Scientist: How can an antibody grip a surface that mixes exposed hydrocarbon with charged side chains and polar backbone? The target is a (2Fe-2S) ferredoxin domain-containing protein from Bacteroidota, and the binder is an Fv.

Target: MGTEKIPIVICLGSSCFSRGNRETLEVIKSYLKTKKIEDKVVFKGQLCTESCNKGPVIWINNQKFEAVTQNNVVSILNQALKSIL

Starting Fv: VH: QVQLQQSGPGLVKPSQTLSLTCGISGDSVSVSSGLSNWLRQSPSRGLEWLGRTFISSKVYNDYAVSMKSRITINPDTSRNQFSLQLNSVTPEDTAVYYCARDASDGDPDGGLVIDVWGRGTLVTVSS VL: QSVLTQPPSASGTPGQRVTISCSGSSSDVESRNINWYQQVPGKPPKLLIYYNNHRPSGVSDRFSGSKSGTSASLAISGLQSEDEADYYCEAFDFSEIANVFGGGTKLTVL

Here is the predicted structure of the unmutated complex.
């Protein structure tokens, strides 16, 4: 019934995780809880790609977002997840 | 090469606090960069991750669900160390305790991949 | 709550190929990266495989990792007596922001 979940892929490389994506992950989790859509999402991790120098990277439903911060991630989530809000 | 030196008492009484310290030495590596972990190992439960600490915009700590109510991990940048405090111990907390560091650069790439381990410290909880 | 299940023991003879499984729910295995650690008796664990199938420098290509469905596997080809050790799988749990280890597998080389 609700077995197809939207992937949120987090870059787990040193620069992405320890310098930004840990904070971003916390904001994402809070957002999903507030919107009551936790069960519609699955988190995955990915090794660094060449994009690490463009700031922390995440993918939502196969769409890539660069330079993600705790300050801009809510706007990104509103855009990328609007179909399930 | 990065080396980790563990210290702390090997015997703790029930209901007291277990306290351990891990020093970091070698090639300009510090507690201010990368992720620092505590783990433990016992015959009955095997290897358990207890928590981590790292410094970014502030000090961040992540703790195992089973430990959250009793555990504190703190970095100490002035001594290049990080500590473990586990409150209200019982004999079930008897284990070899390890400090460990995630890989920082290269192969393997650092985040959430534990690479460098201390030698371990047996802590016995007994009256 | 994440649970990673491993067989408590495995065995093989020199030259054989041995696999060690690590299983759980699809959220525990299918969606997460699996790391593997080797622990020789009396020593701390050592990273063997990371992110499902990557080997760090210095780890023999006799070791390989794979995932299928709710199960991950560590394979050891050309088994040698020094491979006798405990092997642990491990994953990062995104919902709890925590590392979770499997129960471990004691490998005996006969």
């Amino acid at each position: 019934m609700g077995t197809e979940k939207i992937p949120i892929v987090i870059c787990l490389g040193s620069s992405c995780f320890s310098r930004g994506n840990r904070e971003t992950l916390e904001v994402i989790k809070s957002y999903l809880k507030t919107k009551k859509i936790e069960d519609k999402v699955v988190f995955k991790g990915q090794l660094c790609t060449e994009s690490c120098n463009k700031g922390p990277v995440i993918w939502i439903n196969n769409q890539k977002f660069e330079a993600v911060t705790q300050n801009n991630v809510v706007s990104i989530l509103n855009q990328a997840l609007k179909s399930i809000l | 090469q990065v080396q980790l030196q563990q210290s702390g008492p090997g015997l703790v009484k029930p209901s007291q606090t277990l306290s351990l310290t891990c020093g970091i030495s070698g090639d300009s590596v510090s507690v201010s960069s990368g992720l620092s972990n505590w783990l433990r190992q016992s015959p009955s439960r095997g290897l358990e991750w207890l928590g981590r600490t790292f410094i970014s915009s502030k000090v961040y700590n992540d703790y195992a669900v089973s430990m959250k109510s009793r555990i504190t991990i703190n970095p100490d940048t002035s001594r290049n160390q990080f500590s473990l405090q586990l409150n209200s111990v019982t004999p079930e907390d008897t284990a070899v305790y390890y400090c460990a560091r995630d890989a920082s650069d290269g192969d393997p790439d650092g985040g959430l991949v534990i690479d460098v381990w201390g030698r371990g410290t047996l802590v016995t909880v007994s009256s | 709550q994440s649970v990673l299940t491993q067989p408590p023991s495995a065995s093989g003879t020199p030259g054989q190929r041995v696999t060690i499984s690590c299983s759980g729910s699809s959220s525990d295995v299918e969606s997460r990266n699996i790391n593997w650690y080797q622990q020789v008796p009396g020593k701390p664990p050592k990273l063997l495989i990371y992110y499902n199938n990557h080997r760090p420098s210095g780890v023999s290509d006799r070791f390989s990792g794979s995932k299928s469905g709710t199960s991950a596997s560590l394979a050891i080809s050309g088994l040698q007596s020094e491979d006798e050790a405990d092997y642990y799988c491990e994953a990062f749990d995104f919902s709890e922001i925590a590392n979770v280890f499997g129960g471990g597998t004691k490998l005996t080389v006969l």

Colleague: Burying hydrocarbon is favorable, but any polar group buried with it needs a partner to replace water. Every structure and every verdict on binding here is computed, not measured. Numbering is sequential along each chain; H: and L: mark the heavy and light chains, and target residues have no prefix. Each design is compared with the parent sequence, the best so far.

Scientist: What does L:I97->W do in CDR-L3?

Colleague: It is predicted to be very harmful. The isoleucine rests against R22, L25 and K29 on a target helix, whereas tryptophan leaves the complex without a reliable pose. The indole is probably too bulky for that space.

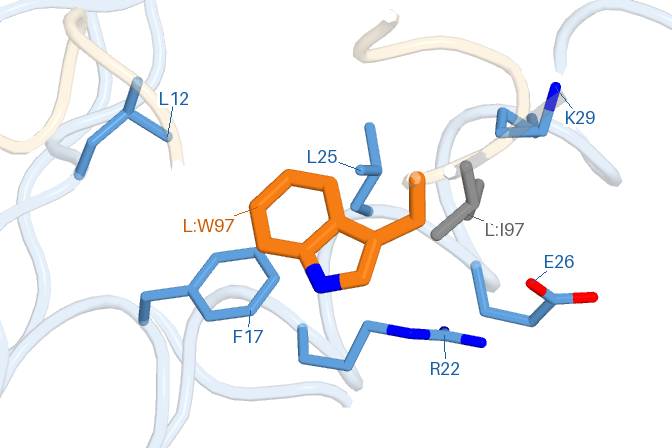
L:I97->W, laid onto the parent's pose, is shown near R22, L25 and K29, with the old side chain gray, the new one orange and target residues blue. The close-ups each come from a single predicted structure, whose polar contacts are dashed; the text counts only contacts that most of the models share.

Scientist: And L:F94->Y, in the same loop?

Colleague: That design is predicted to bind far worse. The phenylalanine sits among I10, L12, L25, F43 and K44, and with tyrosine no dependable pose emerges. I infer that this largely nonpolar pocket has no room or partner for a hydroxyl.

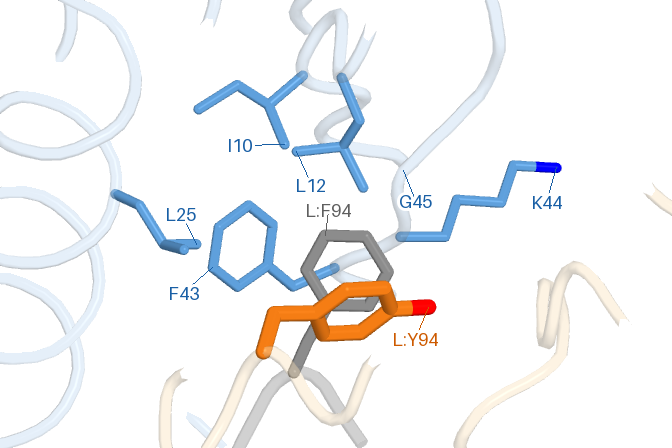
L:F94->Y is shown with I10, L12, L25 and F43.

Scientist: What about H:F54->M in CDR-H2?

Colleague: It is predicted to be harmless, with no real gain. The ring lies against S18 and R22, while methionine reaches F17 and R22. H:S57 gains a backbone hydrogen bond to E23, but L:Y50 loses L47. A flexible nonpolar chain seems an adequate substitute, and the parent sequence stays.

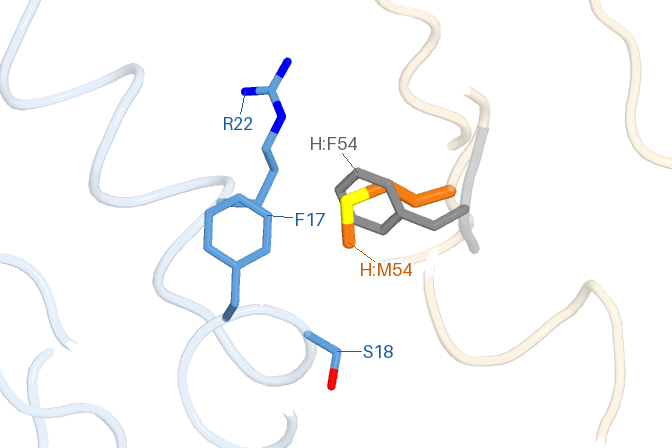
H:F54->M is shown with F17, S18 and R22.

Scientist: How do L:S95->W and L:E96->D fare together?

Colleague: The pair is predicted to be helpful, and both edits enter the parent sequence. Serine offers just a backbone hydrogen bond to K29. Tryptophan keeps it and spreads across K29, E38 and F43, although L:F94 loses its own bond to K29. Either acid at L:96 only grazes K29, so the indole is the likelier contributor, though it isn't isolated here.

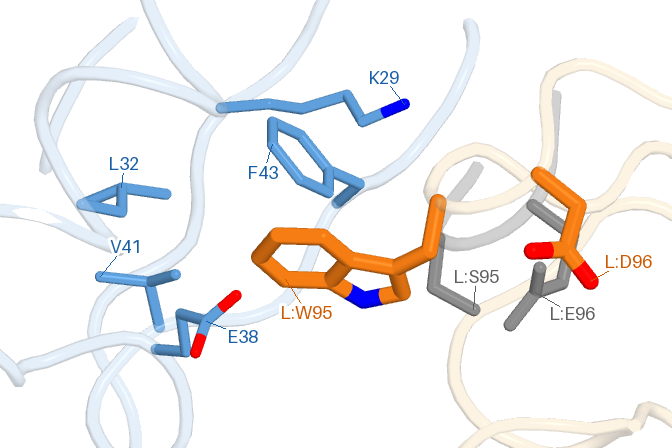
L:S95->W and L:E96->D are shown with K29, E38 and F43.

Scientist: What happens with H:G111->E in CDR-H3?

Colleague: Binding is predicted to be better, so the glutamate is carried forward. It retains glycine's backbone hydrogen bond with L12, fits against S15, F17 and S18, and hydrogen-bonds to S18 and the backbone of C16, F17 and S18. Exposed amide NH groups near a helix's start are natural partners for a carboxylate, which may outweigh the lost bond between H:D105 and S15.

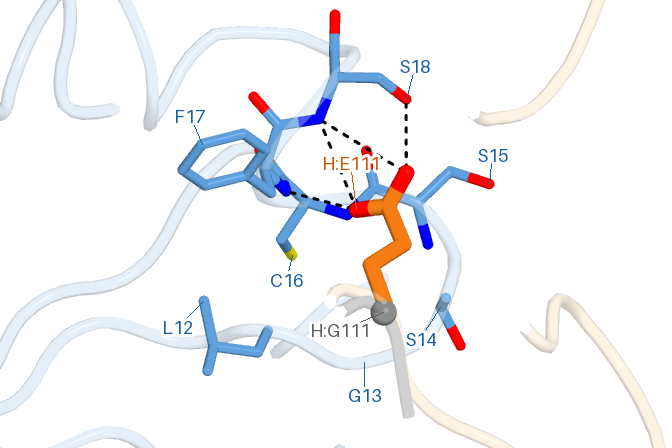
H:G111->E is shown with L12, S15, C16, F17 and S18.

Scientist: Take H:D102->H, H:G110->K and L:R32->Y as a set.

Colleague: The net effect is predicted to be neutral, and the parent sequence is unchanged. Neither residue at H:102 has a steady contact, lysine skims L12, G13 and L47 much as glycine does, and the tyrosine just brushes F43. L:D28 gains a salt bridge with K5, while H:E111 loses its bonds to the L12 and C16 backbone. Gains and losses may cancel.

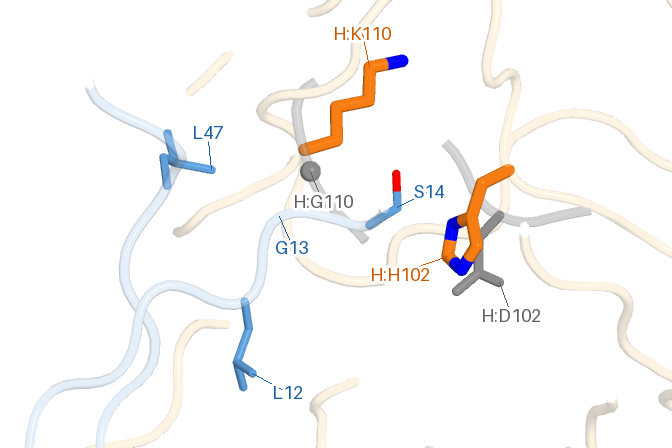
H:G110->K and H:D102->H are shown with L12, G13, S14 and L47.

Scientist: And H:G110->K alone?

Colleague: Alone, it is predicted to be harmful. Glycine's light touch on L12, G13 and L47 disappears, and lysine finds no steady partner. The loop may need glycine's flexibility, in which case the other two edits in that set were compensating.

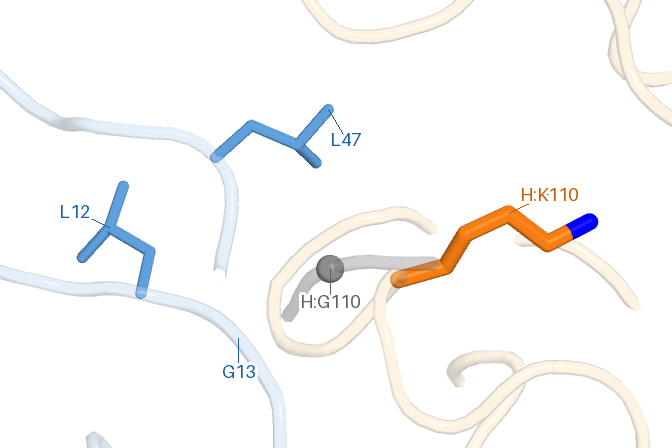
H:G110->K is shown with L12, G13 and L47.

Scientist: What does reversing an earlier edit with L:D96->E show?

Colleague: The reversal is predicted to be harmless. Aspartate hardly reaches K29, and glutamate holds no steady contact. The parent sequence keeps aspartate, but the earlier gain can now be assigned mainly to L:W95.

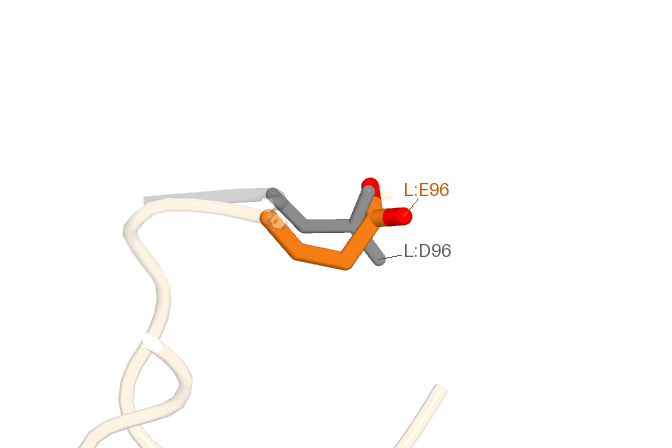
L:D96->E is shown, with no target residue close enough to draw.

Scientist: How about H:E111->I?

Colleague: Isoleucine is predicted to bind worse. The glutamate's hydrogen bonds all vanish, leaving only glancing contact with L12, G13 and S14. L:Y50 gains contact with L47, but a hydrocarbon apparently cannot replace a carboxylate facing polar backbone.

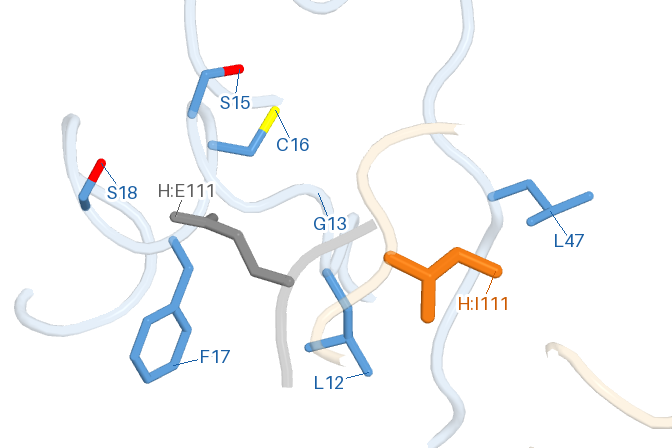
H:E111->I is shown with L12, G13, C16, F17 and S18.

Scientist: Suppose H:E111->G comes with L:F94->P.

Colleague: That combination is predicted to be very harmful. Glycine gives up the polar network, and proline retains only F43 from a pocket that includes I10, L25, K44 and G45. L:F92 shifts from F17 to L12 and L25, while L:Y51 and L:H54 lose contacts. Both edits plausibly contribute.

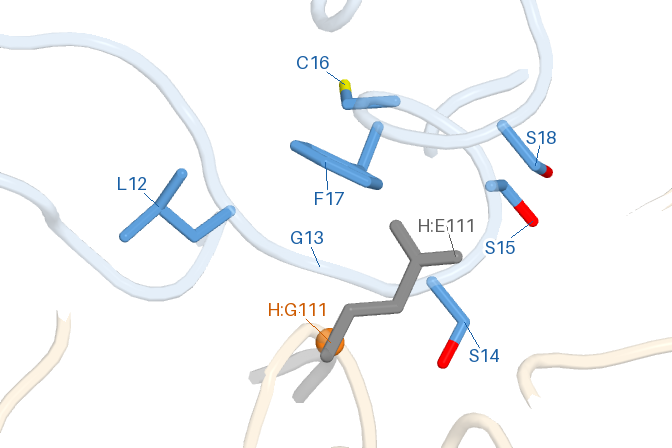
H:E111->G is shown with L12, S15, C16, F17 and S18.

Scientist: What about H:S36->W with H:D102->H and L:R32->Y?

Colleague: This design is predicted to bind better and becomes the parent sequence. The edited residues do little directly. None has a steady contact beforehand; afterwards, H:W36 still has none, H:H102 grazes S14 and L:Y32 grazes F43. Nearby in CDR-H1, however, H:S32 gains a backbone hydrogen bond to S18, H:S33 meets S15 and H:L35 meets S14. H:E111 loses its bonds to the L12 and C16 backbone, and now lies against L12 and G45, bonding to the G45 backbone. I suspect the loops are reshaped, but no single edit can take the credit.

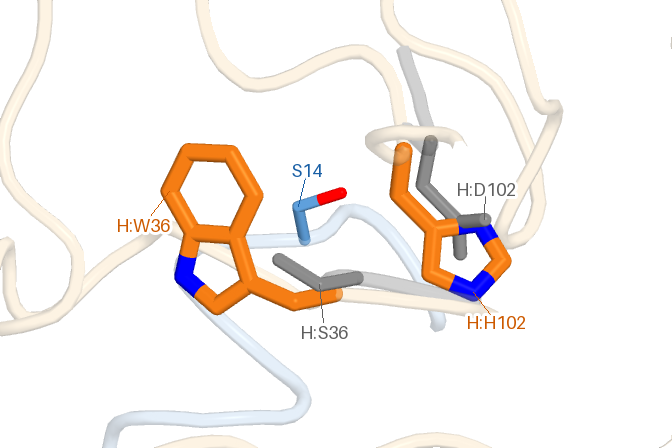
H:D102->H and H:S36->W are shown with S14.

Scientist: What follows from H:S32->H and H:Y60->F?

Colleague: Together they are predicted to be harmless, without improving on the parent sequence. Histidine trades the backbone bond to S18 for contact with R19, and H:S33 loses S15. Phenylalanine keeps the tyrosine's contact with R22 and adds E23, suggesting that the hydroxyl is dispensable.

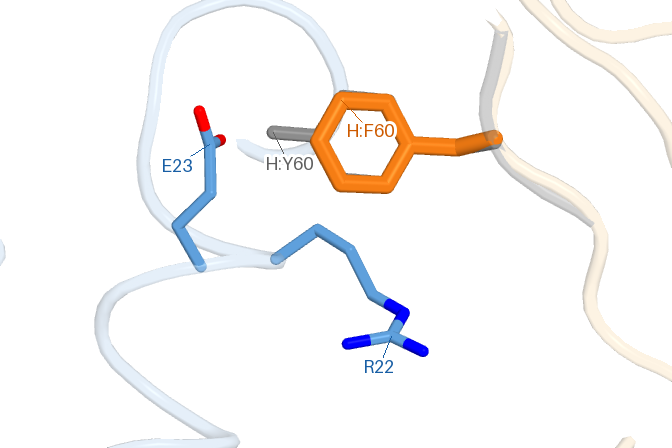
H:Y60->F is shown with R22 and E23.

Scientist: Consider H:S33->N, H:A103->Y and L:Y51->N.

Colleague: Far worse binding is predicted. H:N33 exchanges contact with S15 for a backbone hydrogen bond to S14, the partner that H:103 loses on becoming tyrosine. L:N51 abandons the ring's contacts with Q46 and L47, and H:E111 and H:L112 lose bonds to the target backbone. Crowding in CDR-H3 and the missing ring are both plausible causes.

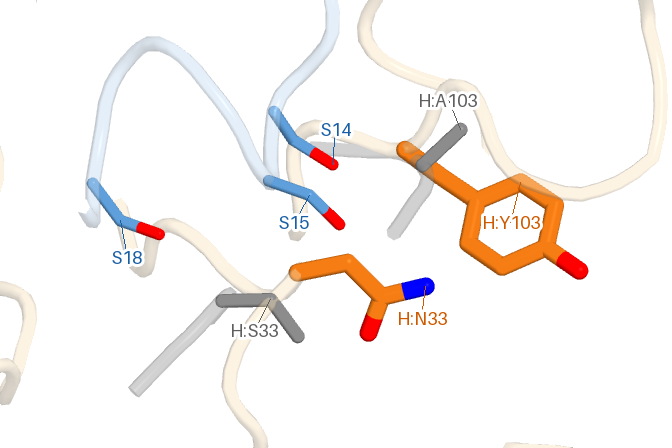
H:S33->N and H:A103->Y are shown with S14, S15 and S18.

Scientist: How does H:L112->V with L:Y50->E compare?

Colleague: It is predicted to bind much worse. Leucine touches F17 and shares a backbone hydrogen bond with L12; the shorter valine does neither. Glutamate scarcely reaches L47, a nonpolar partner better suited to the framework tyrosine. H:A103 and H:E111 lose hydrogen bonds too, so CDR-H3 seems unseated, though the blame can't be divided.

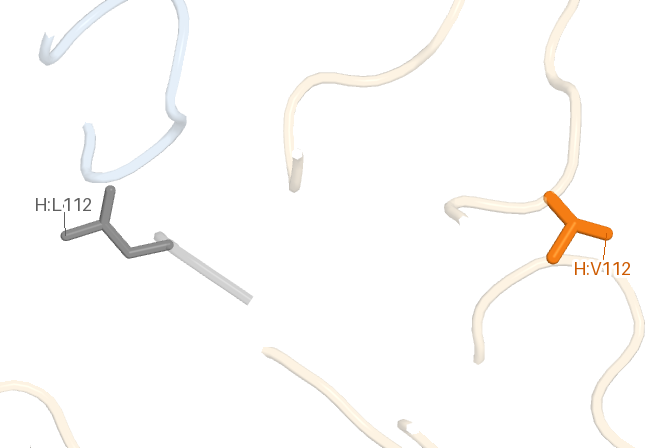
H:L112->V is shown with the old binder laid onto the new pose and no target residue close enough to draw.

Scientist: And L:N33->R in CDR-L1?

Colleague: That single edit is predicted to be strongly harmful. Asparagine hydrogen-bonds to the G45 backbone, while arginine makes no lasting contact. Arginine can donate hydrogen bonds too, but is probably too long to place one here.

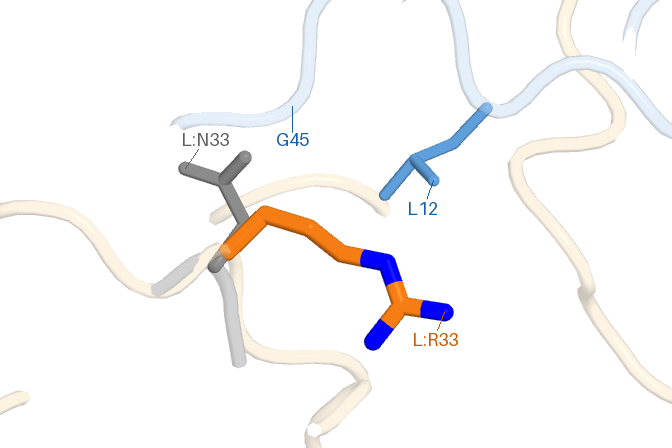
L:N33->R is shown with L12 and G45.

Scientist: What comes of H:R52->S, L:F92->D and L:W95->M?

Colleague: They are predicted to be very harmful as a group, and no trustworthy pose remains. In the parent sequence, H:R52 merely brushes F17, but L:F92 covers L12, F17 and L25, and L:W95 spans K29, L32, E38, V41 and F43. Putting charge on a nonpolar patch and removing the broad indole are the likelier causes, though neither is isolated.

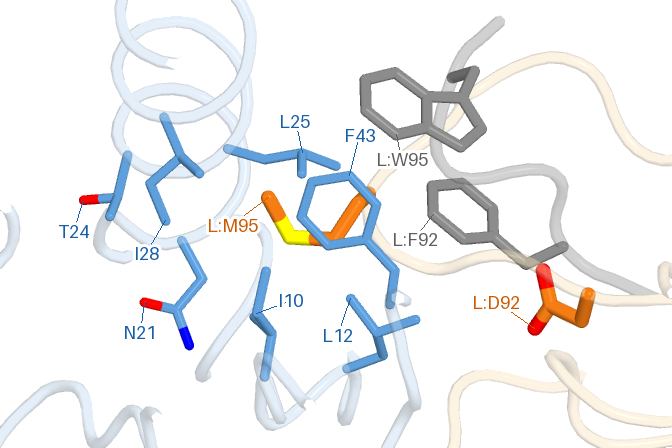
L:W95->M and L:F92->D, laid onto the parent's pose, are shown with I10, L12, L25 and F43.

Scientist: What of H:S33->N, H:E111->D and L:F94->T?

Colleague: This design is predicted to bind far worse. Asparagine preserves the S15 contact, but aspartate, shorter than glutamate, loses the bond to G45. Threonine keeps only F43, giving up L12, L25 and K44. Reach and pocket filling both appear to suffer.

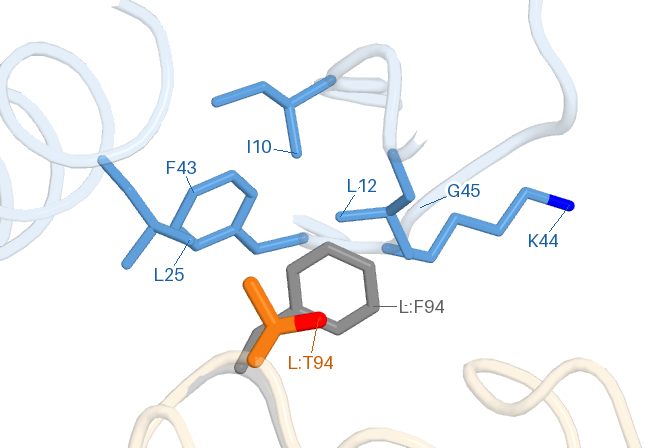
L:F94->T is shown with L12, L25, F43 and K44.

Scientist: Which design is best overall?

Colleague: The one carrying H:S36->W, H:D102->H, H:G111->E, L:R32->Y, L:S95->W and L:E96->D. It is predicted to bind far better than the start, with a confidently modelled interface.

Its sequence: VH: QVQLQQSGPGLVKPSQTLSLTCGISGDSVSVSSGLWNWLRQSPSRGLEWLGRTFISSKVYNDYAVSMKSRITINPDTSRNQFSLQLNSVTPEDTAVYYCARHASDGDPDGELVIDVWGRGTLVTVSS VL: QSVLTQPPSASGTPGQRVTISCSGSSSDVESYNINWYQQVPGKPPKLLIYYNNHRPSGVSDRFSGSKSGTSASLAISGLQSEDEADYYCEAFDFWDIANVFGGGTKLTVL

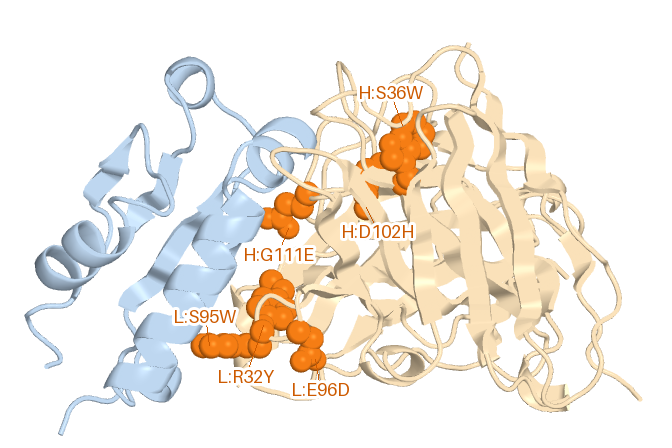
The whole final complex is shown with the target pale blue, the binder pale orange and side chains that differ from the start as orange spheres.

Scientist: So what does this target want from a binder?

Colleague: The predictions favor a closely fitted nonpolar CDR-L3: phenylalanine at L:94 among L12, L25 and F43, tryptophan at L:95 between K29 and F43, and isoleucine at L:97 against the helix. They also favor polar side chains of the length needed to reach target backbone, namely asparagine at L:33 and glutamate at H:111, with glycine beside it at H:110.

Evidence from combined edits supports keeping L:F92 and H:L112 against F17, L:Y50 and L:Y51 against L47, and a small residue at H:103. It also supports keeping H:W36, H:H102 and L:Y32 as a set. H:54 and L:96 tolerate conservative changes, as H:60 seems to. The changes to avoid are extra bulk at L:97, a hydroxyl or a smaller side chain at L:94, charge against the nonpolar patches, and replacements that lose the hydrogen bonds to the target's backbone.